# Nanobody mutations against a putative quinol monooxygenase

The target was a putative quinol monooxygenase from Actinomycetes, possibly a single domain of the protein.

Target sequence: MSLLQCRSVVAVKAGQWEAAKEVASEQVRDANQRPGTLVYEIYVDEPAHRLVQMAVYRDAEGWLSHSRSNPHAARYMTMVDLVSLEVHGDATPELKEILAGFGAAVILPSVSVTD

Starting nanobody (VHH): QVQLQESGGGLVQAGGSLRLSCAASGITVRNKKLAWYRQTPGKQRERIAIITSDGTIKYVDSVKGRFTISRDDAKNTMYLQMNSLIPEDTAVYYCNLSLLVGLSILAFWGRGTQVTVSS

Co-folded model of the target and the binder:
């Protein structure tokens, strides 16, 4: 079984830095209450005005469940621009299809551990 | 408040053309993942055309060469030009806009517009 380990970087829009950090804190509190979200942290790059989201999900369903029900995402959308998203692990066909077409999204599968 | 509204559907003879429009409000179409879907009764909604966030365009085989997806950033509108229509193209057509926000996916849908192609 392969966990999904995710890292995204967002650039914070001008004038939104303190508000974006507040929303980031709210997202961390919410995410850590969710089944299937095993680790969720947001790191601050103060000089670059970037926020780094790092998470571990039990599986693809854990990510989709959190991703589709994050109550803070719409507000965060007004404050940030996506720089990159890396997903490490074995994505289901559904997850691959959903992420297809996001130019900043990269999916890297696990190494094969079989004979 | 994000809203997507389709227009341009209707009845058309086989071999004809239609242009669908999808006007967005509350969000810009620039640099978003944009798609057209269609659905016939009793079947799952099918994505038929997509503009990726980096501008790459893809189509399913059944519409390649006949349909063209495009975007007008100044009018905040996406389009689907449908040429050489056949009865099998009869469906409700939906526009879709999606984006990544941190580790979350937000997606917005229009209410759909009916396209009917008579033989």
């Amino acid at each position: 079984m392969s966990l999904l380990q995710c890292r995204s970087v967002v650039a914070v829009k001008a004038g939104q830095w303190e508000a974006a950090k507040e929303v980031a804190s709210e997202q961390v509190r919410d995410a850590n209450q969710r089944p299937g979200t095993l680790v969720y942290e947001i790191y601050v790059d103060e000089p670059a005005h970037r926020l780094v989201q790092m998470a571990v999900y039990r599986d693809a369903e854990g990510w989709l469940s959190h991703s589709r029900s994050n109550p803070h995402a719409a507000r965060y959308m007004t404050m940030v621009d996506l720089v990159s998203l890396e997903v490490h692990g074995d994505a289901t066909p559904e997850l691959k299809e959903i992420l297809a077409g996001f130019g900043a999204a990269v999916i890297l599968p696990s190494v094969s551990v079989t004979d | 408040q994000v809203q997507l509204q389709e227009s341009g559907g209707g009845l058309v003879q086989a071999g004809g053309s239609l242009r669908l429009s999808c006007a967005a409000s509350g969000i810009t179409v620039r640099n978003k993942k944009l798609a057209w879907y269609r659905q016939t009764p009793g079947k799952q909604r099918e994505r038929i055309a997509i503009i990726t966030s980096d501008g790459t365009i893809k189509y399913v085989d059944s519409v390649k060469g006949r349909f063209t997806i495009s975007r007008d950033d100044a009018k905040n509108t996406m389009y689907l030009q449908m040429n050489s229509l056949i009865p099998e193209d009869t469906a409700v057509y939906y526009c879709n806009l999606s984006l990544l926000v941190g580790l979350s996916i937000l997606a917005f849908w229009g209410r759909g517009t009916q396209v009917t192609v008579s033989s």

The site combined target helices, strands and loops. The binder's CDR3 lay against target residues including Ser8, Tyr40, Gln53, Ser67 and Met77, while CDR1 and CDR2 met the target's Ile98–Gly103 stretch. Numbering is sequential along each chain and follows no antibody scheme. All structures and binding outcomes were computed, and none was measured in an assay.

Each trial mutated the current lead, initially the starting nanobody, and was compared with it. Mutations came in pairs, so their individual effects could only be inferred.

## Trial 1. L100F and V101F

L100F and V101F, both in CDR3, appeared to leave predicted affinity far lower and were discarded. Binder Leu100 had rested against target Leu82, Leu85 and Phe102, and binder Val101 against target Tyr76 and Met77. The mutant could not be placed reliably. Adjacent aromatic rings may have been too bulky for these hydrophobic surfaces.

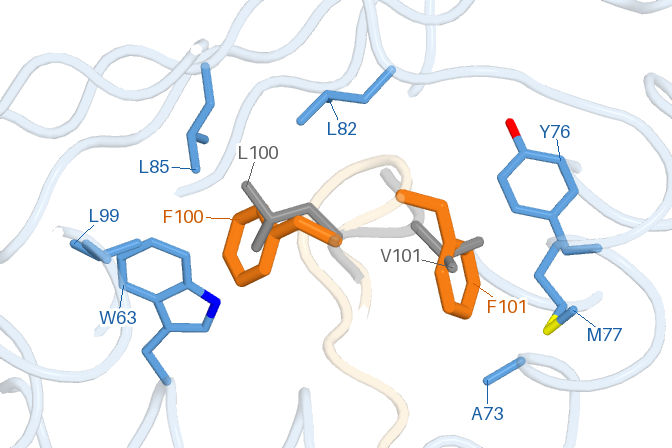
Binder L100F and V101F near target Tyr76, Met77, Leu82 and Leu85, with old side chains gray, new ones orange and target residues blue. In every panel, a dashed line is a polar contact in that particular model; the text follows the consensus of the predictions, so the two can differ.

## Trial 2. G102T and F108E

The CDR3 mutations G102T and F108E gave what was likely a much poorer binder, and the current lead stood. Binder Gly102 had hydrogen-bonded through its backbone to target Ser8, and binder Phe108 had touched target Met77. No dependable complex emerged. Threonine may have constrained the loop, while glutamate was a poor match for methionine.

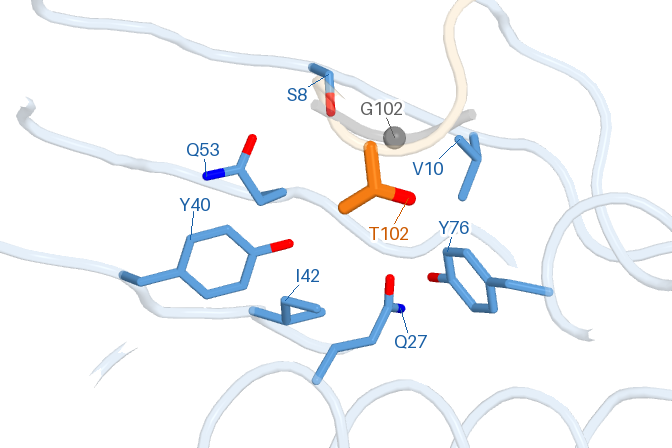
Binder G102T near target Ser8, Tyr40 and Gln53.

## Trial 3. S53T and S104Y

The predicted effect of S53T in CDR2 and S104Y in CDR3 was to strengthen binding, and this design became the current lead. Binder Thr53 kept serine's backbone pairing with target Gly101 and its hydrogen bond to the Gly103 backbone, adding another bond to Gly101 and contact with Phe102. Binder Ser104 had touched target Ser67 and hydrogen-bonded to Asn70. Tyrosine reached further, hydrogen-bonding to target Gln27 and lying against His66, Asn70 and Ala73. Broader coverage at either position could explain the gain.

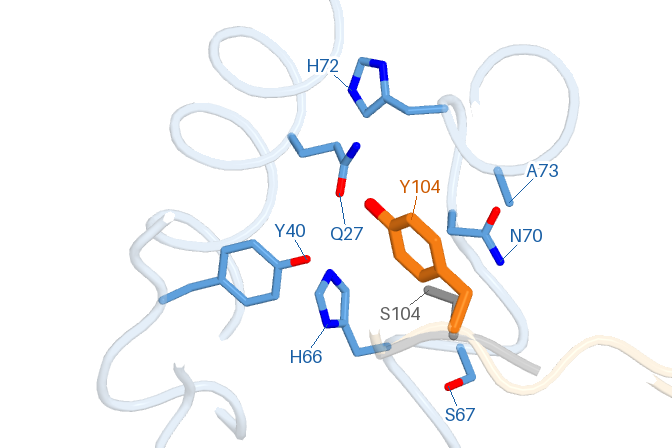
Binder S104Y near target Gln27, His66, Asn70 and Ala73.

## Trial 4. K33A and L100I

When K33A in CDR1 and L100I in CDR3 were introduced, predicted binding improved, and both were carried forward. Binder Ala33 gave up lysine's hydrogen bonds to the backbone of target Ile98 and Ala100 but stayed against Gly101 and Phe102. Binder Ile100 retained target Leu82 and Phe102 while losing Leu85. The binder's framework Arg47 exchanged its salt bridge with target Glu97 for a hydrogen bond to that residue's backbone. These changes, mostly losses, did not explain the improvement.

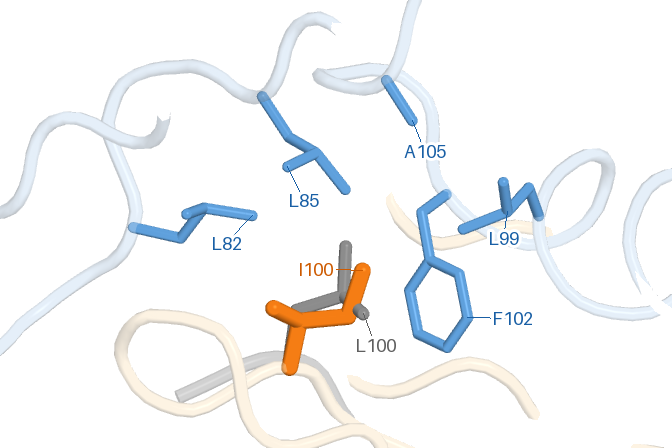
Binder L100I near target Leu82, Leu85 and Phe102.

## Trial 5. L99S and L103F

L99S and L103F in CDR3 seemed to lower predicted affinity sharply and were dropped. Binder Leu99 had packed against target Met77, which serine only grazed. Binder Leu103 had occupied a pocket formed by target Cys6, Ser8, Tyr40, Gln53 and Ala55, with a backbone hydrogen bond to Trp63. Phenylalanine kept these partners and reached others, including Tyr57 and Leu85. Its wider contact may have reflected crowding, or been outweighed by the loss at Met77.

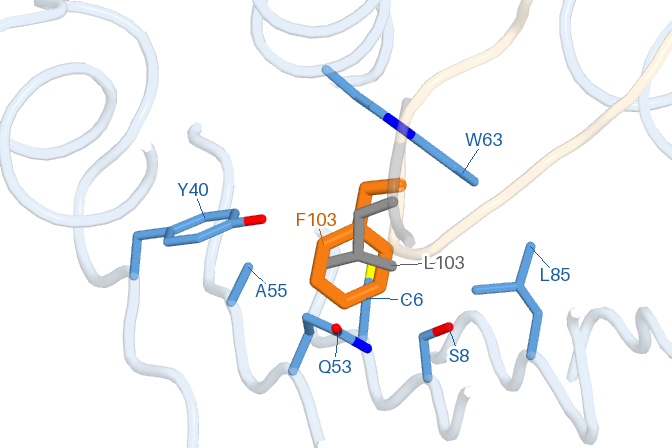
Binder L103F near target Cys6, Tyr40, Gln53 and Trp63.

## Trial 6. G102P and L103V

With G102P and L103V, the nanobody was likely a far poorer binder than the current lead, which was retained. Binder Pro102 touched target Ser8, Val10 and Leu82 but lost glycine's backbone hydrogen bond to Ser8. The shorter binder Val103 left leucine's pocket partners for target Tyr57, Trp63, His66 and Ser67. A stiffer backbone and shorter side chain probably unseated the loop tip.

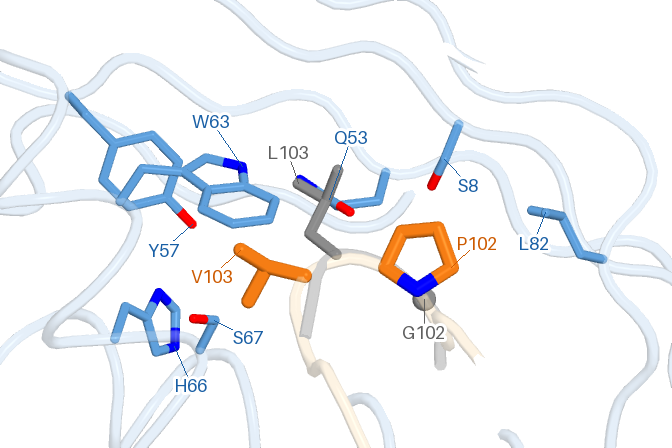
Binder G102P and L103V near target Ser8, Tyr57, Trp63 and Ser67.

## Trial 7. L103D and L106V

L103D and L106V in CDR3 greatly weakened predicted binding, and neither was kept. Binder Asp103 hydrogen-bonded to target Tyr40, Gln53 and Tyr57 but lost leucine's packing with Cys6, Ser8 and Ala55. Binder Val106 only brushed target Ala73, against which leucine had rested. The new hydrogen bonds may not have repaid the cost of removing a carboxylate from water.

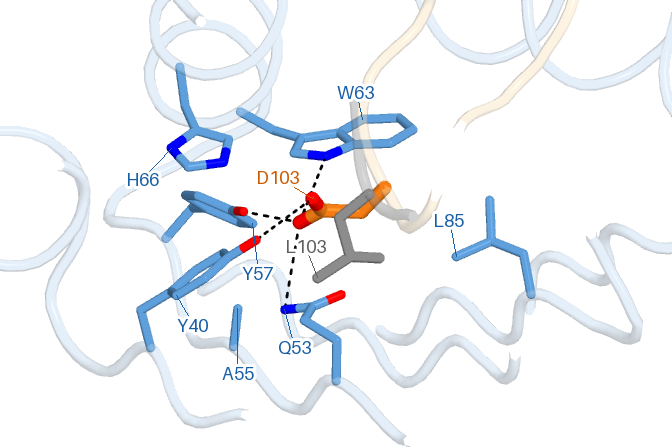
Binder L103D near target Tyr40, Gln53 and Tyr57.

## Trial 8. T53S and S98D

Once T53S and S98D were introduced, predicted binding weakened, leaving the current lead in place. Binder Ser53 preserved threonine's contacts with target Gly101, Phe102 and Gly103, and binder Asp98 in CDR3 touched target Phe102 as serine had. The contacts thus offered no explanation, although a negative charge beside an aromatic ring may have been unfavorable.

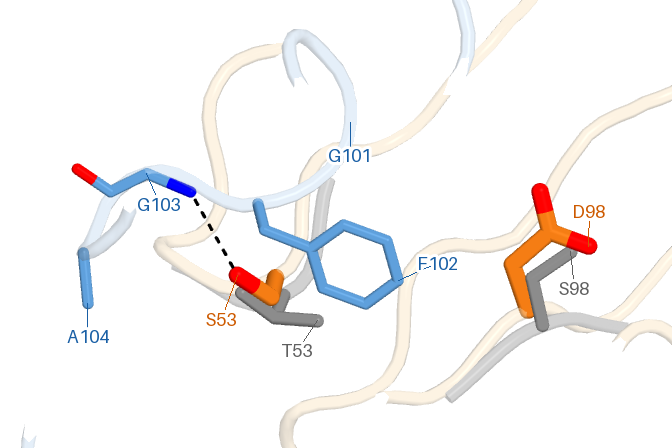
Binder T53S and S98D near target Gly101, Phe102 and Gly103.

## Trial 9. T52Q and L106Y

T52Q in CDR2 and L106Y in CDR3 appeared to leave predicted affinity much lower and were set aside. Binder Gln52 kept threonine's contact with target Gly101 and added a hydrogen bond to the Ala100 backbone. Binder Tyr106, like leucine, lay against target Ala73. Nothing in these contacts accounted for so large a decline.

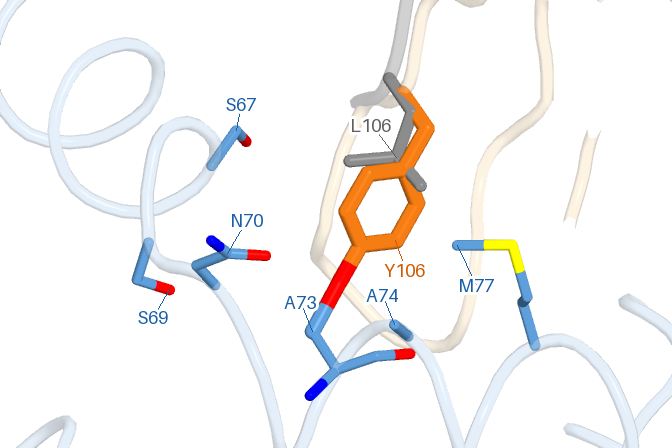
Binder L106Y near target Asn70, Ala73 and Met77.

## Trial 10. A33L and Y104D

A33L and Y104D produced what was likely a poorer binder, so the current lead was unchanged. Binder Leu33 touched target Gly101 and Phe102 just as alanine had. Binder Asp104 hydrogen-bonded to target Asn70 but lacked tyrosine's reach to Gln27 and His66, a plausible source of the loss. The salt bridge between binder Arg47 and target Glu97 returned without rescuing the design.

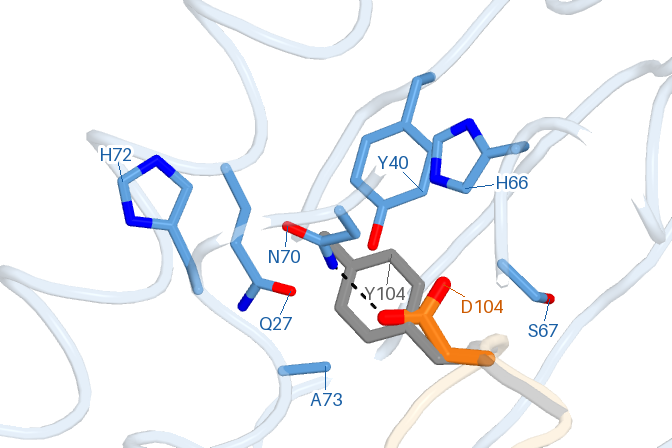
Binder Y104D near target Gln27, His66 and Asn70.

## Trial 11. G102D and L106I

The computed effect of G102D and L106I was to weaken binding severely, and both were discarded. Binder Asp102 replaced glycine's hydrogen bond to target Ser8 with bonds to Tyr40, Gln53 and Tyr76, while binder Tyr104 lost its bond to target Gln27. Binder Ile106 maintained contact with target Ala73. As with threonine and proline, a side chain at position 102 may have disturbed the loop's fit.

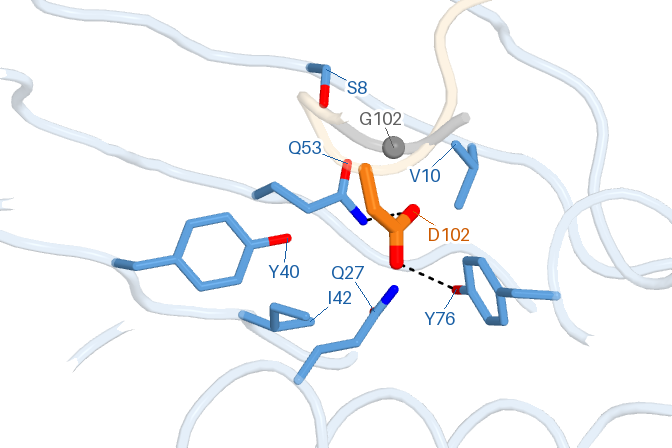
Binder G102D near target Ser8, Tyr40, Gln53 and Tyr76.

## Trial 12. T52N and L103H

With T52N and L103H introduced, predicted binding fell steeply, and the current lead stood. Binder Asn52 touched target Gly101 as threonine had. Binder His103 retained most of leucine's pocket partners and hydrogen-bonded to target Ser8, while binder Ala33 lost contact with target Gly101. The pocket may have suited a flexible aliphatic group better than a polar ring.

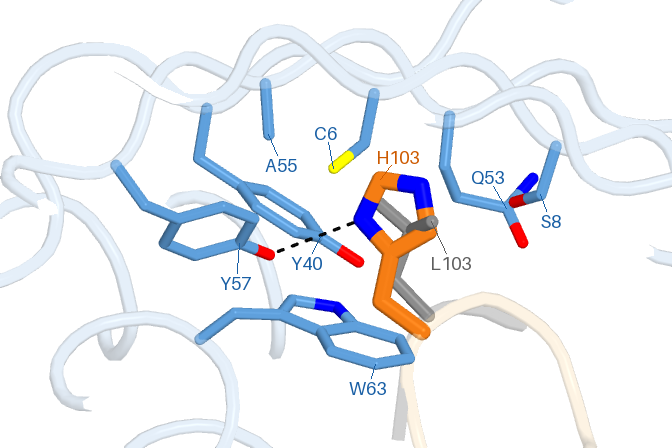
Binder L103H near target Cys6, Ser8, Tyr40 and Gln53.

## Trial 13. A33T and Y104K

A33T and Y104K seemed to leave predicted affinity far lower and were not adopted. Binder Ala33 had sat against target Gly101 and Phe102, and binder Tyr104 had stretched from target Ala73 to Gln27. The mutant's position was too uncertain to assign contacts. Lysine may have been unable to replace tyrosine's flat packing surface.

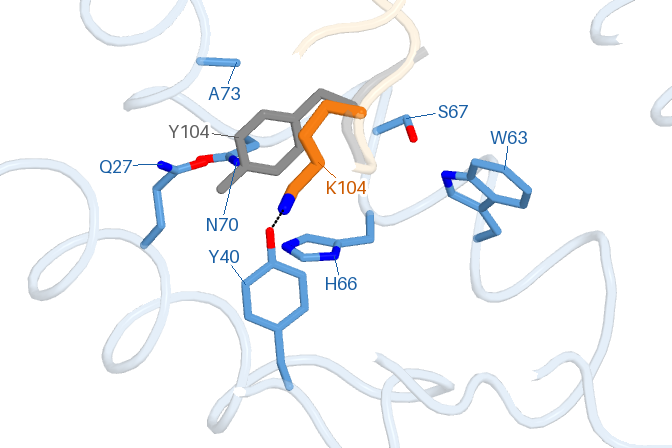
Binder Y104K near target Gln27, His66, Asn70 and Ala73.

## Trial 14. T53S and G102E

T53S and G102E made the nanobody likely a much poorer binder, and neither was carried forward. Binder Ser53 lacked threonine's hydrogen bond to the target Gly103 backbone. Binder Glu102 bonded to target Tyr40 and Gln53 in place of Ser8. Its binder neighbors also shifted, Ile100 losing target Leu82 and Leu103 losing target Ala55, again suggesting that the loop fitted best with glycine.

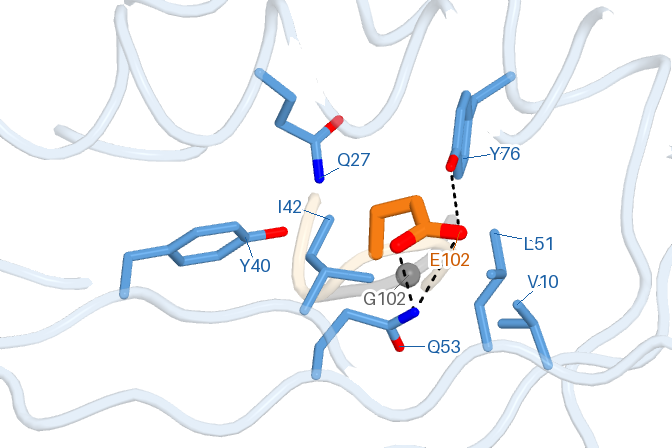
Binder G102E near target Gln27, Tyr40, Gln53 and Tyr76.

## Trial 15. T52V and L99I

The predicted effect of T52V and L99I was to strengthen binding, and the variant became the current lead. Binder Val52, shaped like threonine but with a methyl replacing the hydroxyl, kept target Gly101 and gained Phe102. Binder Ile99 packed against target Met77 as leucine had. The added nonpolar contact with Phe102 was a plausible cause, though isoleucine may also have contributed.

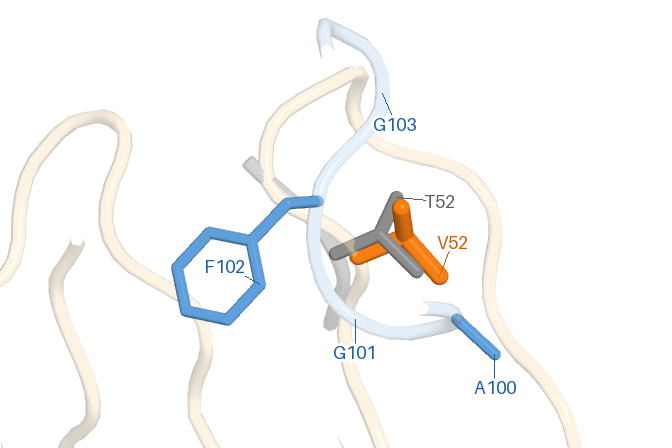
Binder T52V near target Gly101 and Phe102.

## Trial 16. V52F and L103G

When V52F and L103G were introduced, predicted binding weakened greatly, and both were dropped. No reliable binding arrangement was obtained. Glycine removed the binder side chain that had filled the pocket around target Cys6, Tyr40 and Gln53. Phenylalanine may also have been too large where binder Val52 had met target Gly101 and Phe102.

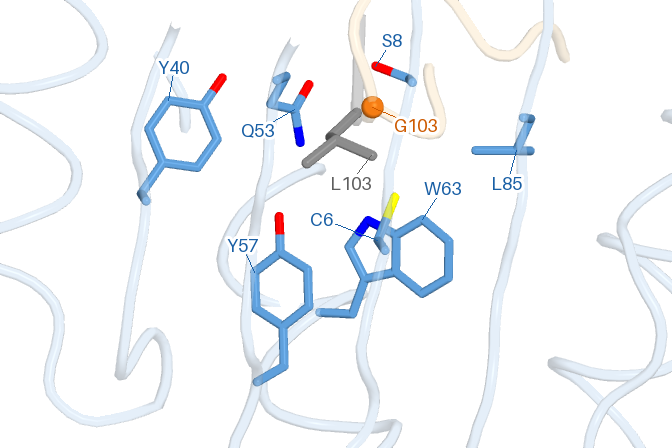
Binder L103G near target Cys6, Ser8, Tyr40 and Gln53.

## Trial 17. I100L and Y104S

I100L and Y104S, both returns to starting residues, appeared to lower predicted affinity and were not kept. Binder Leu100 regained target Leu85. Binder Ser104 hydrogen-bonded to target Asn70 but gave up tyrosine's bond to Gln27 and its broad packing. This was consistent with a useful role for Tyr104, without isolating it.

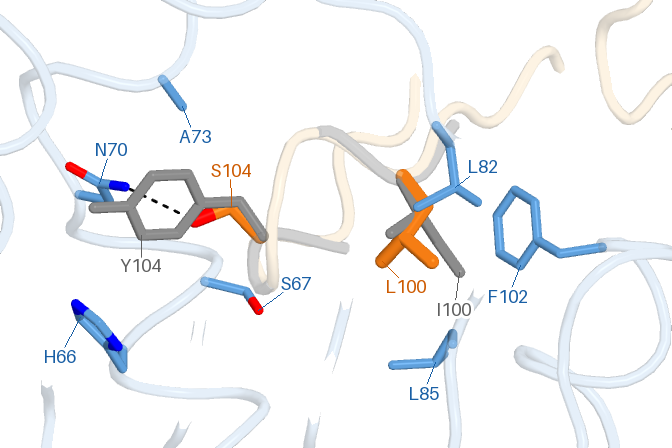
Binder I100L and Y104S near target His66, Asn70, Leu82 and Leu85.

## Trial 18. K58L and L106W

K58L in CDR2 and L106W in CDR3 gave what was likely a poorer binder, and the current lead was retained. Binder Lys58 had only skimmed target Ala100, and leucine made no lasting contact. Binder Trp106 extended leucine's contact with target Ala73 to Ala74 and Met77. The contacts did not explain the decline.

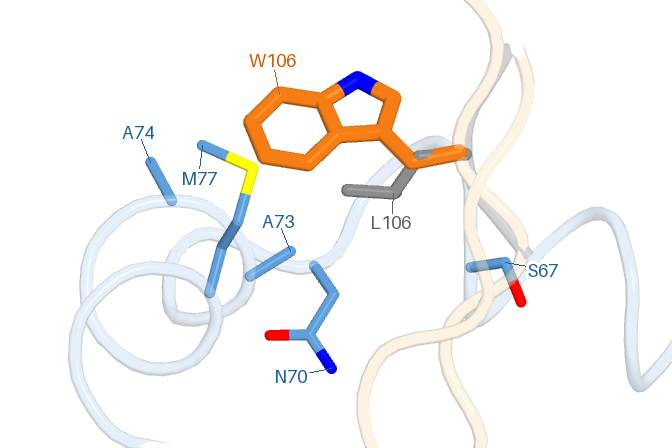
Binder L106W near target Ala73, Ala74 and Met77.

## Final design

The best design overall came from trial 15 and carried K33A, T52V, S53T, L99I, L100I and S104Y. It was predicted to bind far better than the starting nanobody, with a confidently modelled interface.

Final sequence: QVQLQESGGGLVQAGGSLRLSCAASGITVRNKALAWYRQTPGKQRERIAIIVTDGTIKYVDSVKGRFTISRDDAKNTMYLQMNSLIPEDTAVYYCNLSIIVGLYILAFWGRGTQVTVSS

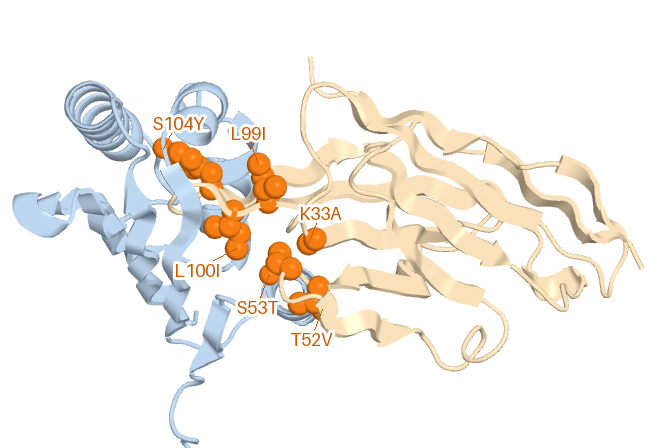
The whole final complex, with the target pale blue, the binder pale orange and side chains that differ from the start as orange spheres.

## What the predictions favor

At the CDR3 tip, the predictions favored binder Gly102, with its backbone bonded to target Ser8, and binder Leu103, filling the pocket of target Cys6, Ser8, Tyr40, Gln53 and Ala55. Every pair that altered either position was predicted to bind far worse. Binder position 104 appeared to suit tyrosine, which could both pack around target His66 and Asn70 and hydrogen-bond to Gln27.

Elsewhere, aliphatic side chains were favored: binder Ile99 and Val101 against target Met77, binder Ile100 against target Leu82 and Phe102, and binder Leu106 against target Ala73. The target's Gly101–Gly103 stretch suited compact partners, namely binder Ala33, Val52 and the backbone-paired Thr53.

With the caveat that mutations were always paired, the predictions argued against new charges in CDR3, aromatic rings in place of these aliphatic residues, and amide side chains at binder position 52. Extra hydrogen bonds or wider contact often accompanied weaker predicted binding, so preserving the fit of the CDR3 tip appeared to matter more than adding interactions.